The target is coenzyme PQQ synthesis protein D (PqqD) from Sanguibacter keddieii.

Target sequence: MKYILSDSVAMTRTDYGYVILDTRKSKYFQVNAVAGEMLKLLASGRCVSDVAQSVADTYDIPGTRVLRDLEALISEALGACIIEQVSE

Starting nanobody, numbered sequentially along the chain: QVQLQESGGGLVQAGGSLRLSCAASGRTSDLNNVGWFRQAPGKEREFVAAVMLSSGSTYYADSVKGRFTISRDNAKNTVFLQMNSLKPEDTAVYYCAGSTSLLLNVEEEYFDYWGKGTQVTVSS

The predicted pose of the binder on its target:
């Protein structure tokens, strides 16, 4: 499965993470740095397993925790219309 | 399931301070965000402040910036709201709210767990 950022969404790096602006809804979300990197890597076209491995290595986080958080993030981001699922 | 319990509310003179506590119990490893909301008589419940438990990052409503500070003690599963320079307009029932989402949004529909509330009354 692959994902892209919704056309109405912009991500901006902050000191402590990312702000995600939905310009269509005039709403924003805040995520920590790890979650923001997960979203960026997903939106670059990487598969879920590659994103999880990259994040686990970069931040020295156990792979089982990274995968759990990544799956939850995908579900939440889909529900908030931050990302969209695309066919491979 | 997560249970949230507020404490520290009460009566205080304008200009005074109070510190609210929110103790979390149950499946607290699932909590990612904790926030404070308040509801004054005759008004809709409104966002006050929130913290991401993983990073300590904070967010505040404009009406409380500079006066209120949210903080956390993850080891004790407790979040605090330090309220300084209190005004009569801060009078409300204050609710602790919890979210399992990795996305922090300040609208109340993004919070899954709620405490019973604690009354804060600021006299002039």

All structures here are predicted, and every gain, loss or tie in binding is computed rather than measured.

## Design 1: S101N

With S101N in CDR3, computed binding goes up from the starting nanobody. The binder's Ser101 only grazes Glu76 on a target helix, whereas the longer asparagine packs against it. The binder's Leu103 also gains a backbone hydrogen bond to that glutamate, so the loop probably sits more snugly. This design becomes the reference.

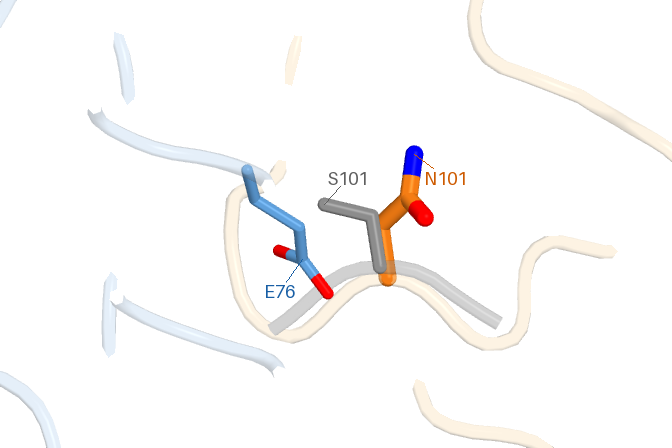
S101N beside target Glu76, with the old side chain gray, the new one orange and target residues blue. Here and below, any dashes link polar atoms that lie close in one sampled model; a bond that most other predictions lack is treated as absent in the text.

## Design 2: S55I, S57T, N105M

Combining S55I and S57T in CDR2 with N105M in CDR3 makes the nanobody far less likely to bind, by the model. In the reference, both serines just brush target Tyr16, while Asn105 hydrogen-bonds to the backbone of target Tyr28 and packs on Phe29. All three replacements are larger, so crowding is plausible, but the variant has no reliable pose to show where.

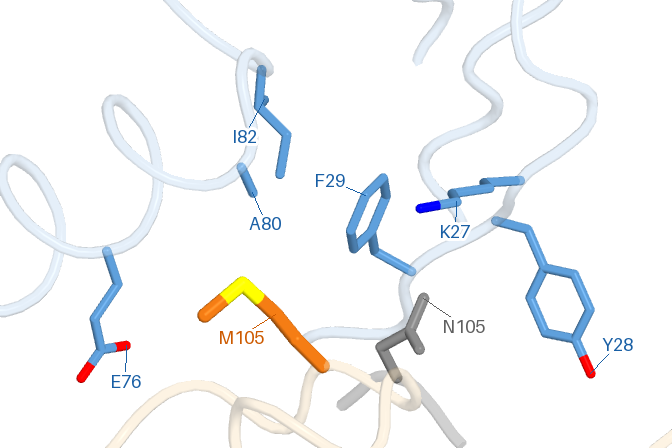
N105M near target Lys27, Tyr28 and Phe29.

## Design 3: L102T

The single CDR3 swap L102T is computed to be strongly unfavorable. The binder's Leu102 lies against target Asp69 and Leu73, and its backbone hydrogen-bonds to Glu76. With threonine, the model cannot place the nanobody with confidence. A short, partly polar side chain probably covers too little of this helical surface.

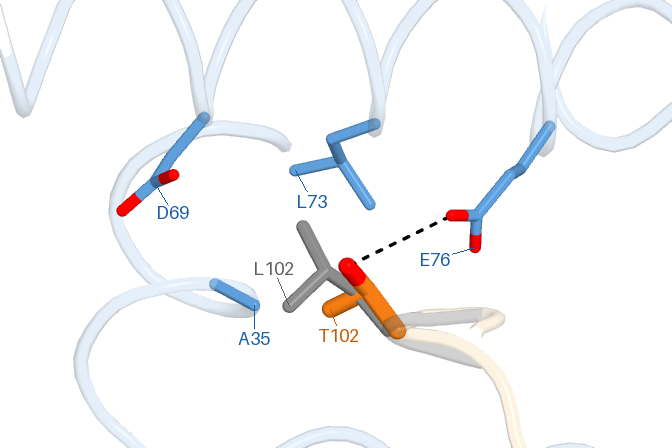
L102T with target Asp69, Leu73 and Glu76.

## Design 4: M52I, T100I, L102F

Computed binding goes down sharply when M52I in CDR2 joins T100I and L102F in CDR3. The binder's Met52 normally packs across target Gln30, Val31 and Asn32, at the end of a strand. Thr100 hardly reaches target Glu76, and Leu102 rests on the same helix. Every replacement is hydrophobic, so shape may be the trouble, but no dependable complex emerges and the three swaps cannot be separated.

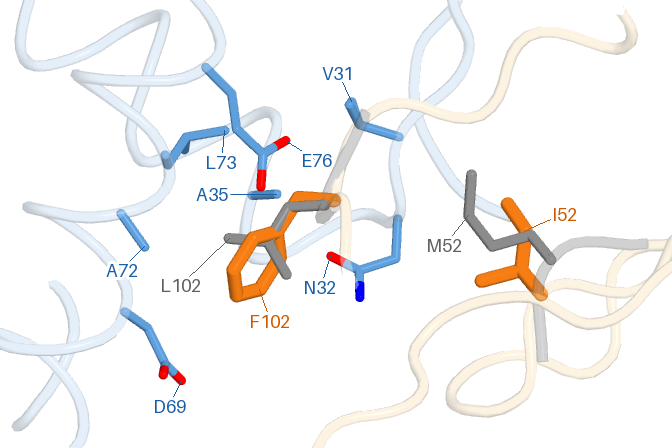
L102F and M52I with target Val31, Asn32, Asp69 and Leu73.

## Design 5: M52Q

M52Q alone leaves the nanobody much less likely to bind, by the model. Glutamine has roughly methionine's reach, yet the packing on target Gln30, Val31 and Asn32 gives way to an uncertain pose. This suggests that length is not enough, and that a polar amide is a poor substitute for the flexible, nonpolar thioether.

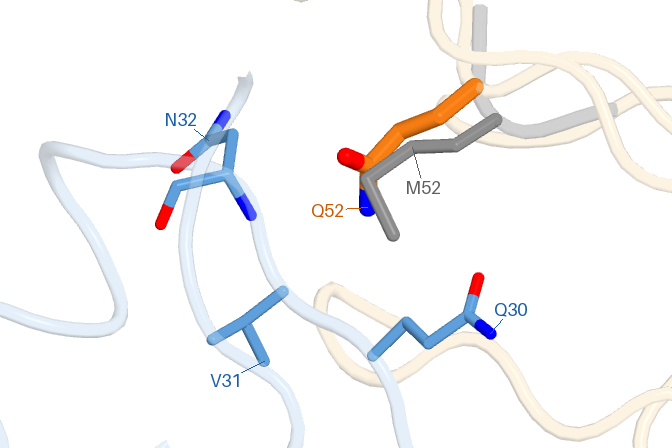
M52Q beside target Gln30, Val31 and Asn32.

## Design 6: N32Y, M52I, L102G

Together, N32Y, M52I and L102G are computed to be highly unfavorable. The binder's own Asn32, in CDR1, has no persistent contact with the target, but the other two positions do. Isoleucine branches close to the backbone where Met52 extends along the target strand, and glycine removes the side chain that covers target Leu73. Either could explain why the pose is unresolved.

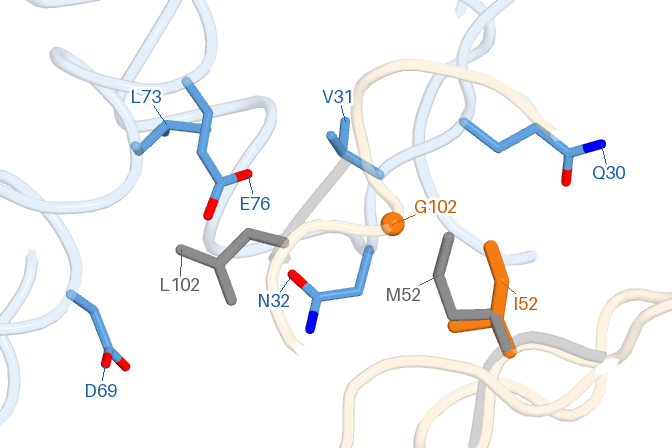
L102G and M52I laid onto the earlier design's pose, with target Gln30, Val31, Asn32 and Leu73.

## Design 7: D30E, L103P

With D30E in CDR1 and L103P in CDR3, computed binding goes down steeply. The binder's Asp30 makes no steady contact, whereas Leu103 bridges the target's strand and helix, touching Phe29, Val31, Leu73, Glu76 and Ile82. Proline shortens that reach and has no backbone NH to donate to Glu76. It is the likelier cause, though the swaps come together and yield no trustworthy pose.

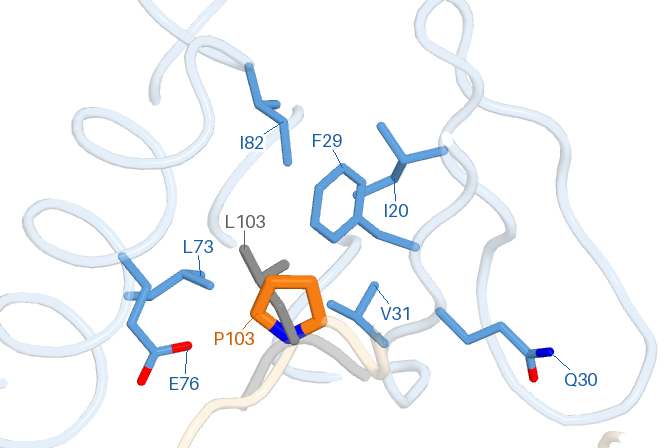
L103P laid onto the earlier design's pose, among target Phe29, Val31, Leu73, Glu76 and Ile82.

## Design 8: L103R

L103R by itself is computed to be very unfavorable. Arginine might seem a natural partner for target Glu76, but the rest of the pocket around the binder's Leu103 is hydrophobic, and the model finds no convincing way to dock the variant. Burying a long, charged side chain there probably costs more than a salt bridge could repay.

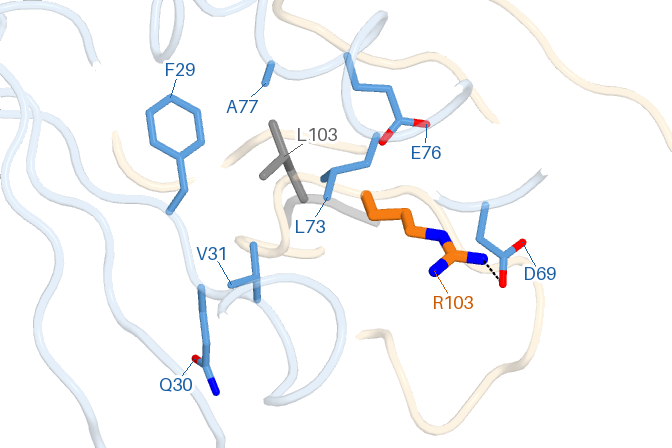
L103R with target Phe29, Val31, Leu73 and Glu76.

## Design 9: Y59K, L103K, L104Y

The design carrying Y59K, L103K and L104Y is far less likely to bind, by the model. In the reference, CDR2's Tyr59 skims target Gln30, and CDR3's Leu104 pairs with that residue backbone to backbone. Tyrosine could in principle keep the pairing, while lysine at 103 again brings charge to the hydrophobic pocket. That makes lysine the main suspect, although the pose is too uncertain to check.

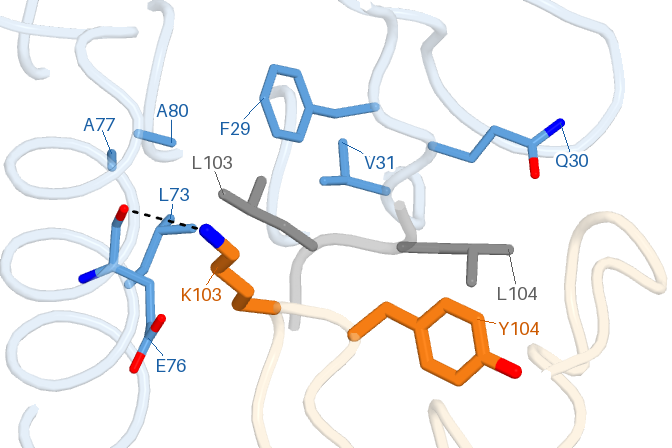
L103K and L104Y near target Phe29, Gln30, Val31 and Leu73.

## Design 10: M52W, L104Q, E107W

Computed binding goes down with M52W, L104Q and E107W. Tryptophan at 107 cannot keep the salt bridge from the binder's Glu107 to target Lys27, and at 52 it puts a rigid double ring where methionine follows the target surface. Glutamine at 104 need not break the backbone bond to target Gln30. No secure pose is predicted, so each swap's share is unknown.

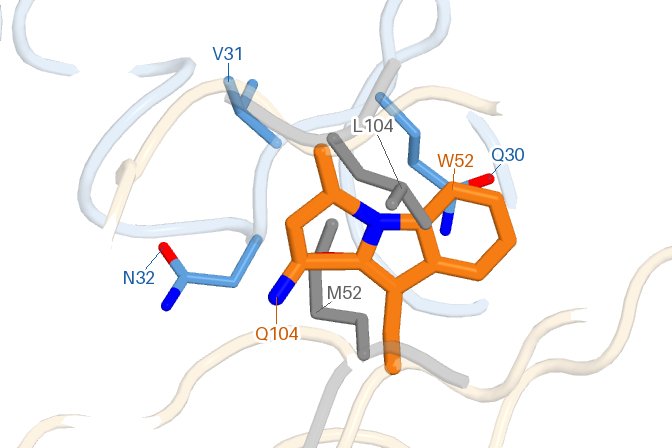
M52W and L104Q beside target Gln30, Val31 and Asn32.

## Design 11: Y110W

Y110W in CDR3 leaves computed binding essentially unchanged. The binder's Tyr110 packs on target Phe29, and tryptophan keeps that contact while also reaching Ala80. The position appears to have room for a larger aromatic ring, but the extra contact brings no clear benefit. The reference keeps its tyrosine.

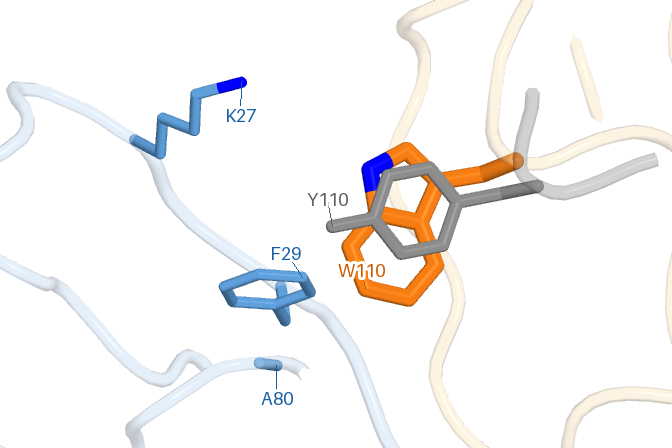
Y110W with target Lys27, Phe29 and Ala80.

## Design 12: L103G

After L103G, the nanobody is much less likely to bind, by the model, and its placement becomes uncertain. Glycine adds neither charge nor bulk, so the likely problem is the empty space left between target Phe29, Val31, Leu73 and Ile82, perhaps along with a floppier CDR3. The pocket seems to need filling.

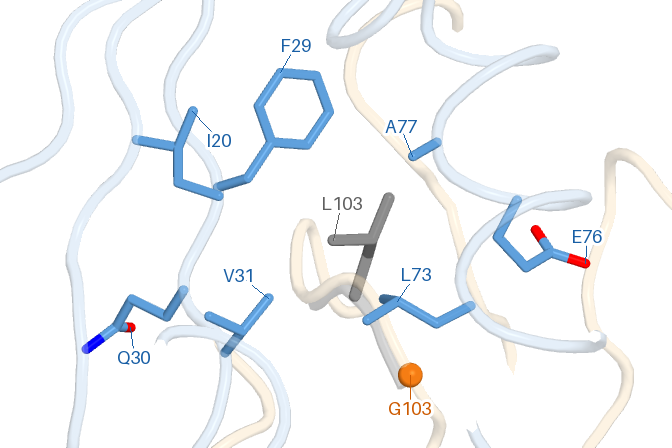
L103G with target Phe29, Val31, Leu73 and Glu76.

## Design 13: S57G, N105S

With S57G and N105S, computed binding goes up substantially. The binder's Ser105 still packs on target Phe29, though it lacks asparagine's hydrogen bond to the Tyr28 backbone. Gly57 touches the target only lightly, now at Gln30 as well as Tyr16.

More changes around them. The binder's Thr58 gains a backbone hydrogen bond to target Gln30, Tyr59 packs on target Tyr28, and Tyr110 reaches target Ala80, while Leu103 loses contact with target Leu73. The smaller residues may let the nanobody settle closer to the strand, but neither can be credited alone. Both carry forward in the new reference.

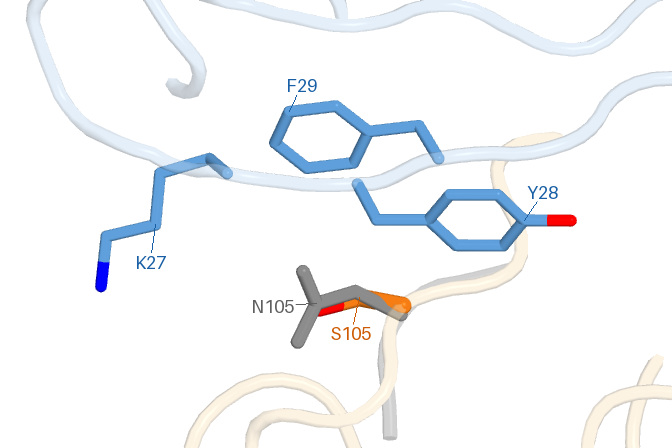
N105S beside target Lys27, Tyr28 and Phe29.

## Design 14: S54T, L102Y, L103D

The combination of S54T, L102Y and L103D is computed to be strongly unfavorable, with no well-defined complex. In CDR2, Ser54 hydrogen-bonds to target Asn32, which threonine could in principle also do. Tyrosine at 102 brings a ring and a hydroxyl to the target helix. Aspartate at 103 is the most suspect, since it puts a negative charge in a hydrophobic pocket beside target Glu76.

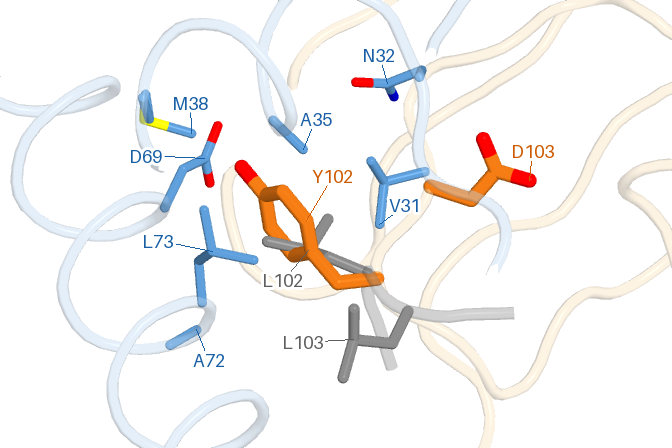
L102Y and L103D near target Val31, Asp69, Ala72 and Leu73.

## Design 15: L104Q, S105F, Y110I

Three CDR3 swaps, L104Q, S105F and Y110I, make the nanobody far less likely to bind, by the model. In the reference, Leu104 packs on target Gln30 as well as pairing with its backbone, and Ser105 and Tyr110 both meet target Phe29. A bulky ring at 105 could push the loop off the strand, while isoleucine at 110 gives up aromatic packing. Without a reliable pose, these remain guesses.

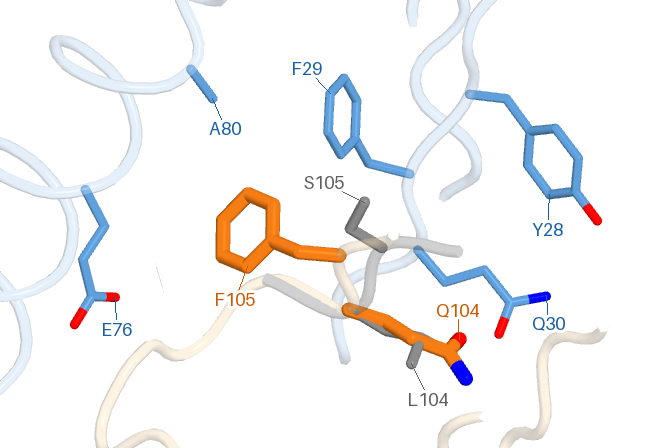
L104Q and S105F with target Tyr28, Phe29 and Gln30.

## Design 16: D30S, N101S, L102F

Computed binding goes up with D30S, N101S and L102F. The binder's Phe102 keeps leucine's contacts with target Asp69 and Leu73 and the backbone bond to Glu76, and adds packing on Ala72 and Glu76. Position 101, a serine once more, now hydrogen-bonds to target Glu76, while Ser30 has no steady contact. Elsewhere, the binder's Ser55 gains packing on target Asn32, and Leu103 loses its backbone bond to the glutamate.

Broader coverage of the helix is a plausible explanation, though no swap is isolated. Phenylalanine clearly can fit, which suggests that M52I or T100I, or the different background, accounts for design 4. All three swaps enter the reference.

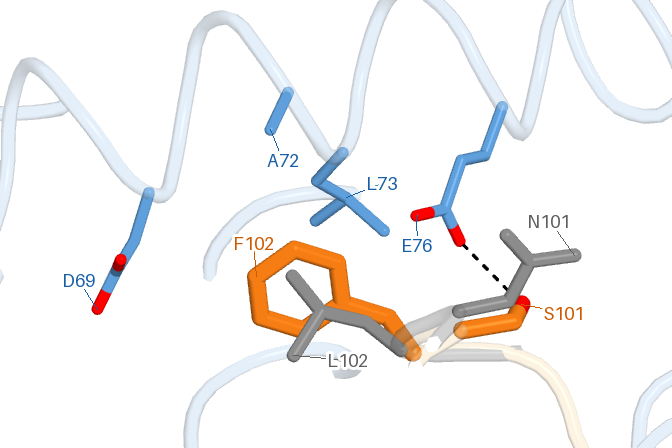
L102F and N101S with target Asp69, Ala72, Leu73 and Glu76.

## Design 17: S55D, Y59V

The CDR2 pair S55D and Y59V is computed to be unfavorable. The binder's Asp55 keeps serine's contact with target Tyr16 but loses Asn32, and Val59 still touches target Tyr28. The binder's Thr58 also loses its backbone bond to target Gln30, and Phe102 no longer packs on target Glu76. The added charge or the smaller side chain at 59 may shift how the nanobody sits.

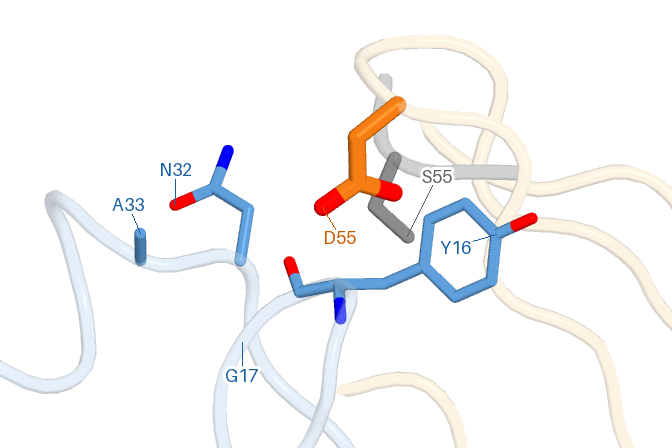
S55D near target Tyr16 and Asn32.

## Design 18: Y59F, F102M, Y110L

With Y59F, F102M and Y110L, the nanobody is less likely to bind, by the model. The binder's Phe59 actually spreads further, across target Tyr28, Phe29 and Gln30. However, Met102 keeps the other helix contacts but gives up packing on target Glu76, and Leu110 scarcely reaches target Phe29. The salt bridge from the binder's Glu107 to target Lys27 also disappears. These CDR3 losses appear to outweigh the extra CDR2 contacts.

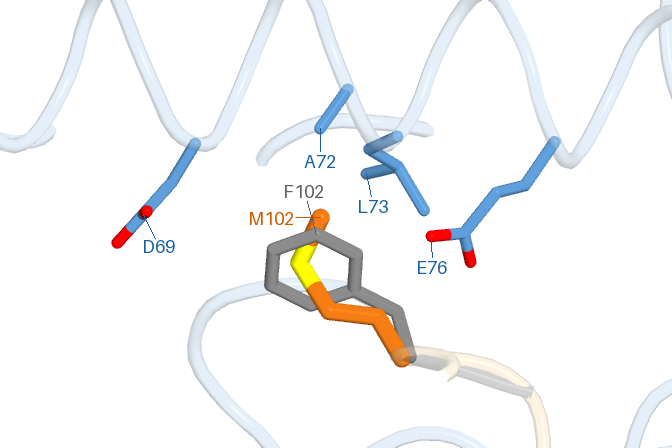
F102M with target Asp69, Ala72, Leu73 and Glu76.

## Design 19: L103S, Y110Q

L103S with Y110Q sends computed binding far down, and the model offers no firm pose. In the reference, Leu103 packs on target Phe29, Glu76 and Ile82, and Tyr110 also leans on that phenylalanine. Both replacements are polar, so the target's hydrophobic patch probably loses two partners at once.

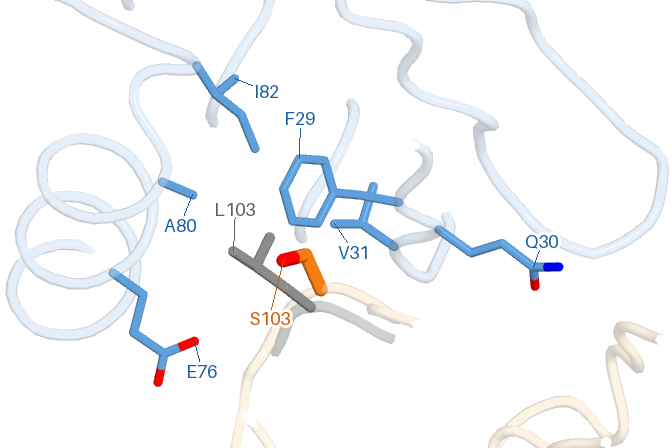
L103S laid onto the earlier design's pose, with target Phe29, Glu76 and Ile82.

## What this target wants

The best design overall is design 16, which carries D30S, S57G, L102F and N105S relative to the start. It is far more likely to bind than the starting nanobody, by the model, and its interface is predicted with confidence.

Final sequence: QVQLQESGGGLVQAGGSLRLSCAASGRTSSLNNVGWFRQAPGKEREFVAAVMLSSGGTYYADSVKGRFTISRDNAKNTVFLQMNSLKPEDTAVYYCAGSTSFLLSVEEEYFDYWGKGTQVTVSS

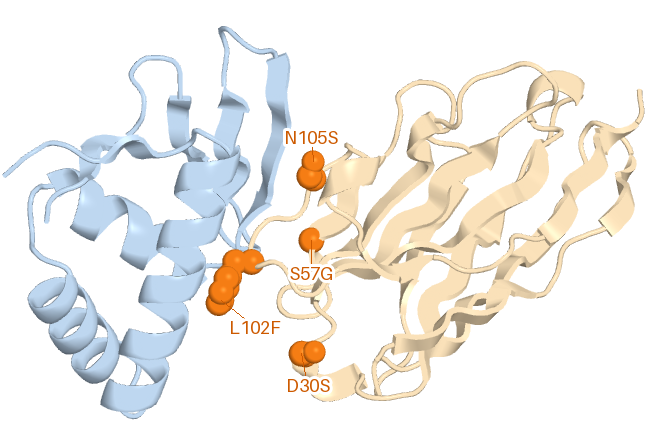
The final complex, with the target pale blue, the binder pale orange and side chains that differ from the start as orange spheres.

The predictions favor a binder that covers both the target strand from Lys27 to Val31 and the helix from Asp69 to Glu76. Binder position 103 wants leucine, set against target Phe29 and Ile82, and every replacement tried comes with a large drop in computed binding. Position 102 wants a sizable hydrophobe, phenylalanine or leucine, on the helix. Beside it, serine or asparagine at 101 can engage target Glu76.

Along the strand, the predictions favor methionine at binder position 52, with backbone bonds from Thr58 and Leu104 to target Gln30. Small residues at 57 and 105 do well as a pair, and position 110 suits an aromatic ring against target Phe29. The best design also keeps Ser54 bonded to target Asn32, Ser55 and Tyr59 packed on target Tyr16 and Tyr28, and Glu107 paired with target Lys27, though none is tested alone.

The clearest things to avoid are charge or an empty pocket at binder position 103, a short polar residue at 102 and a polar replacement for Met52. Bulk at 105 and loss of the ring at 110 also look unfavorable in the predictions, but only in combination with other swaps.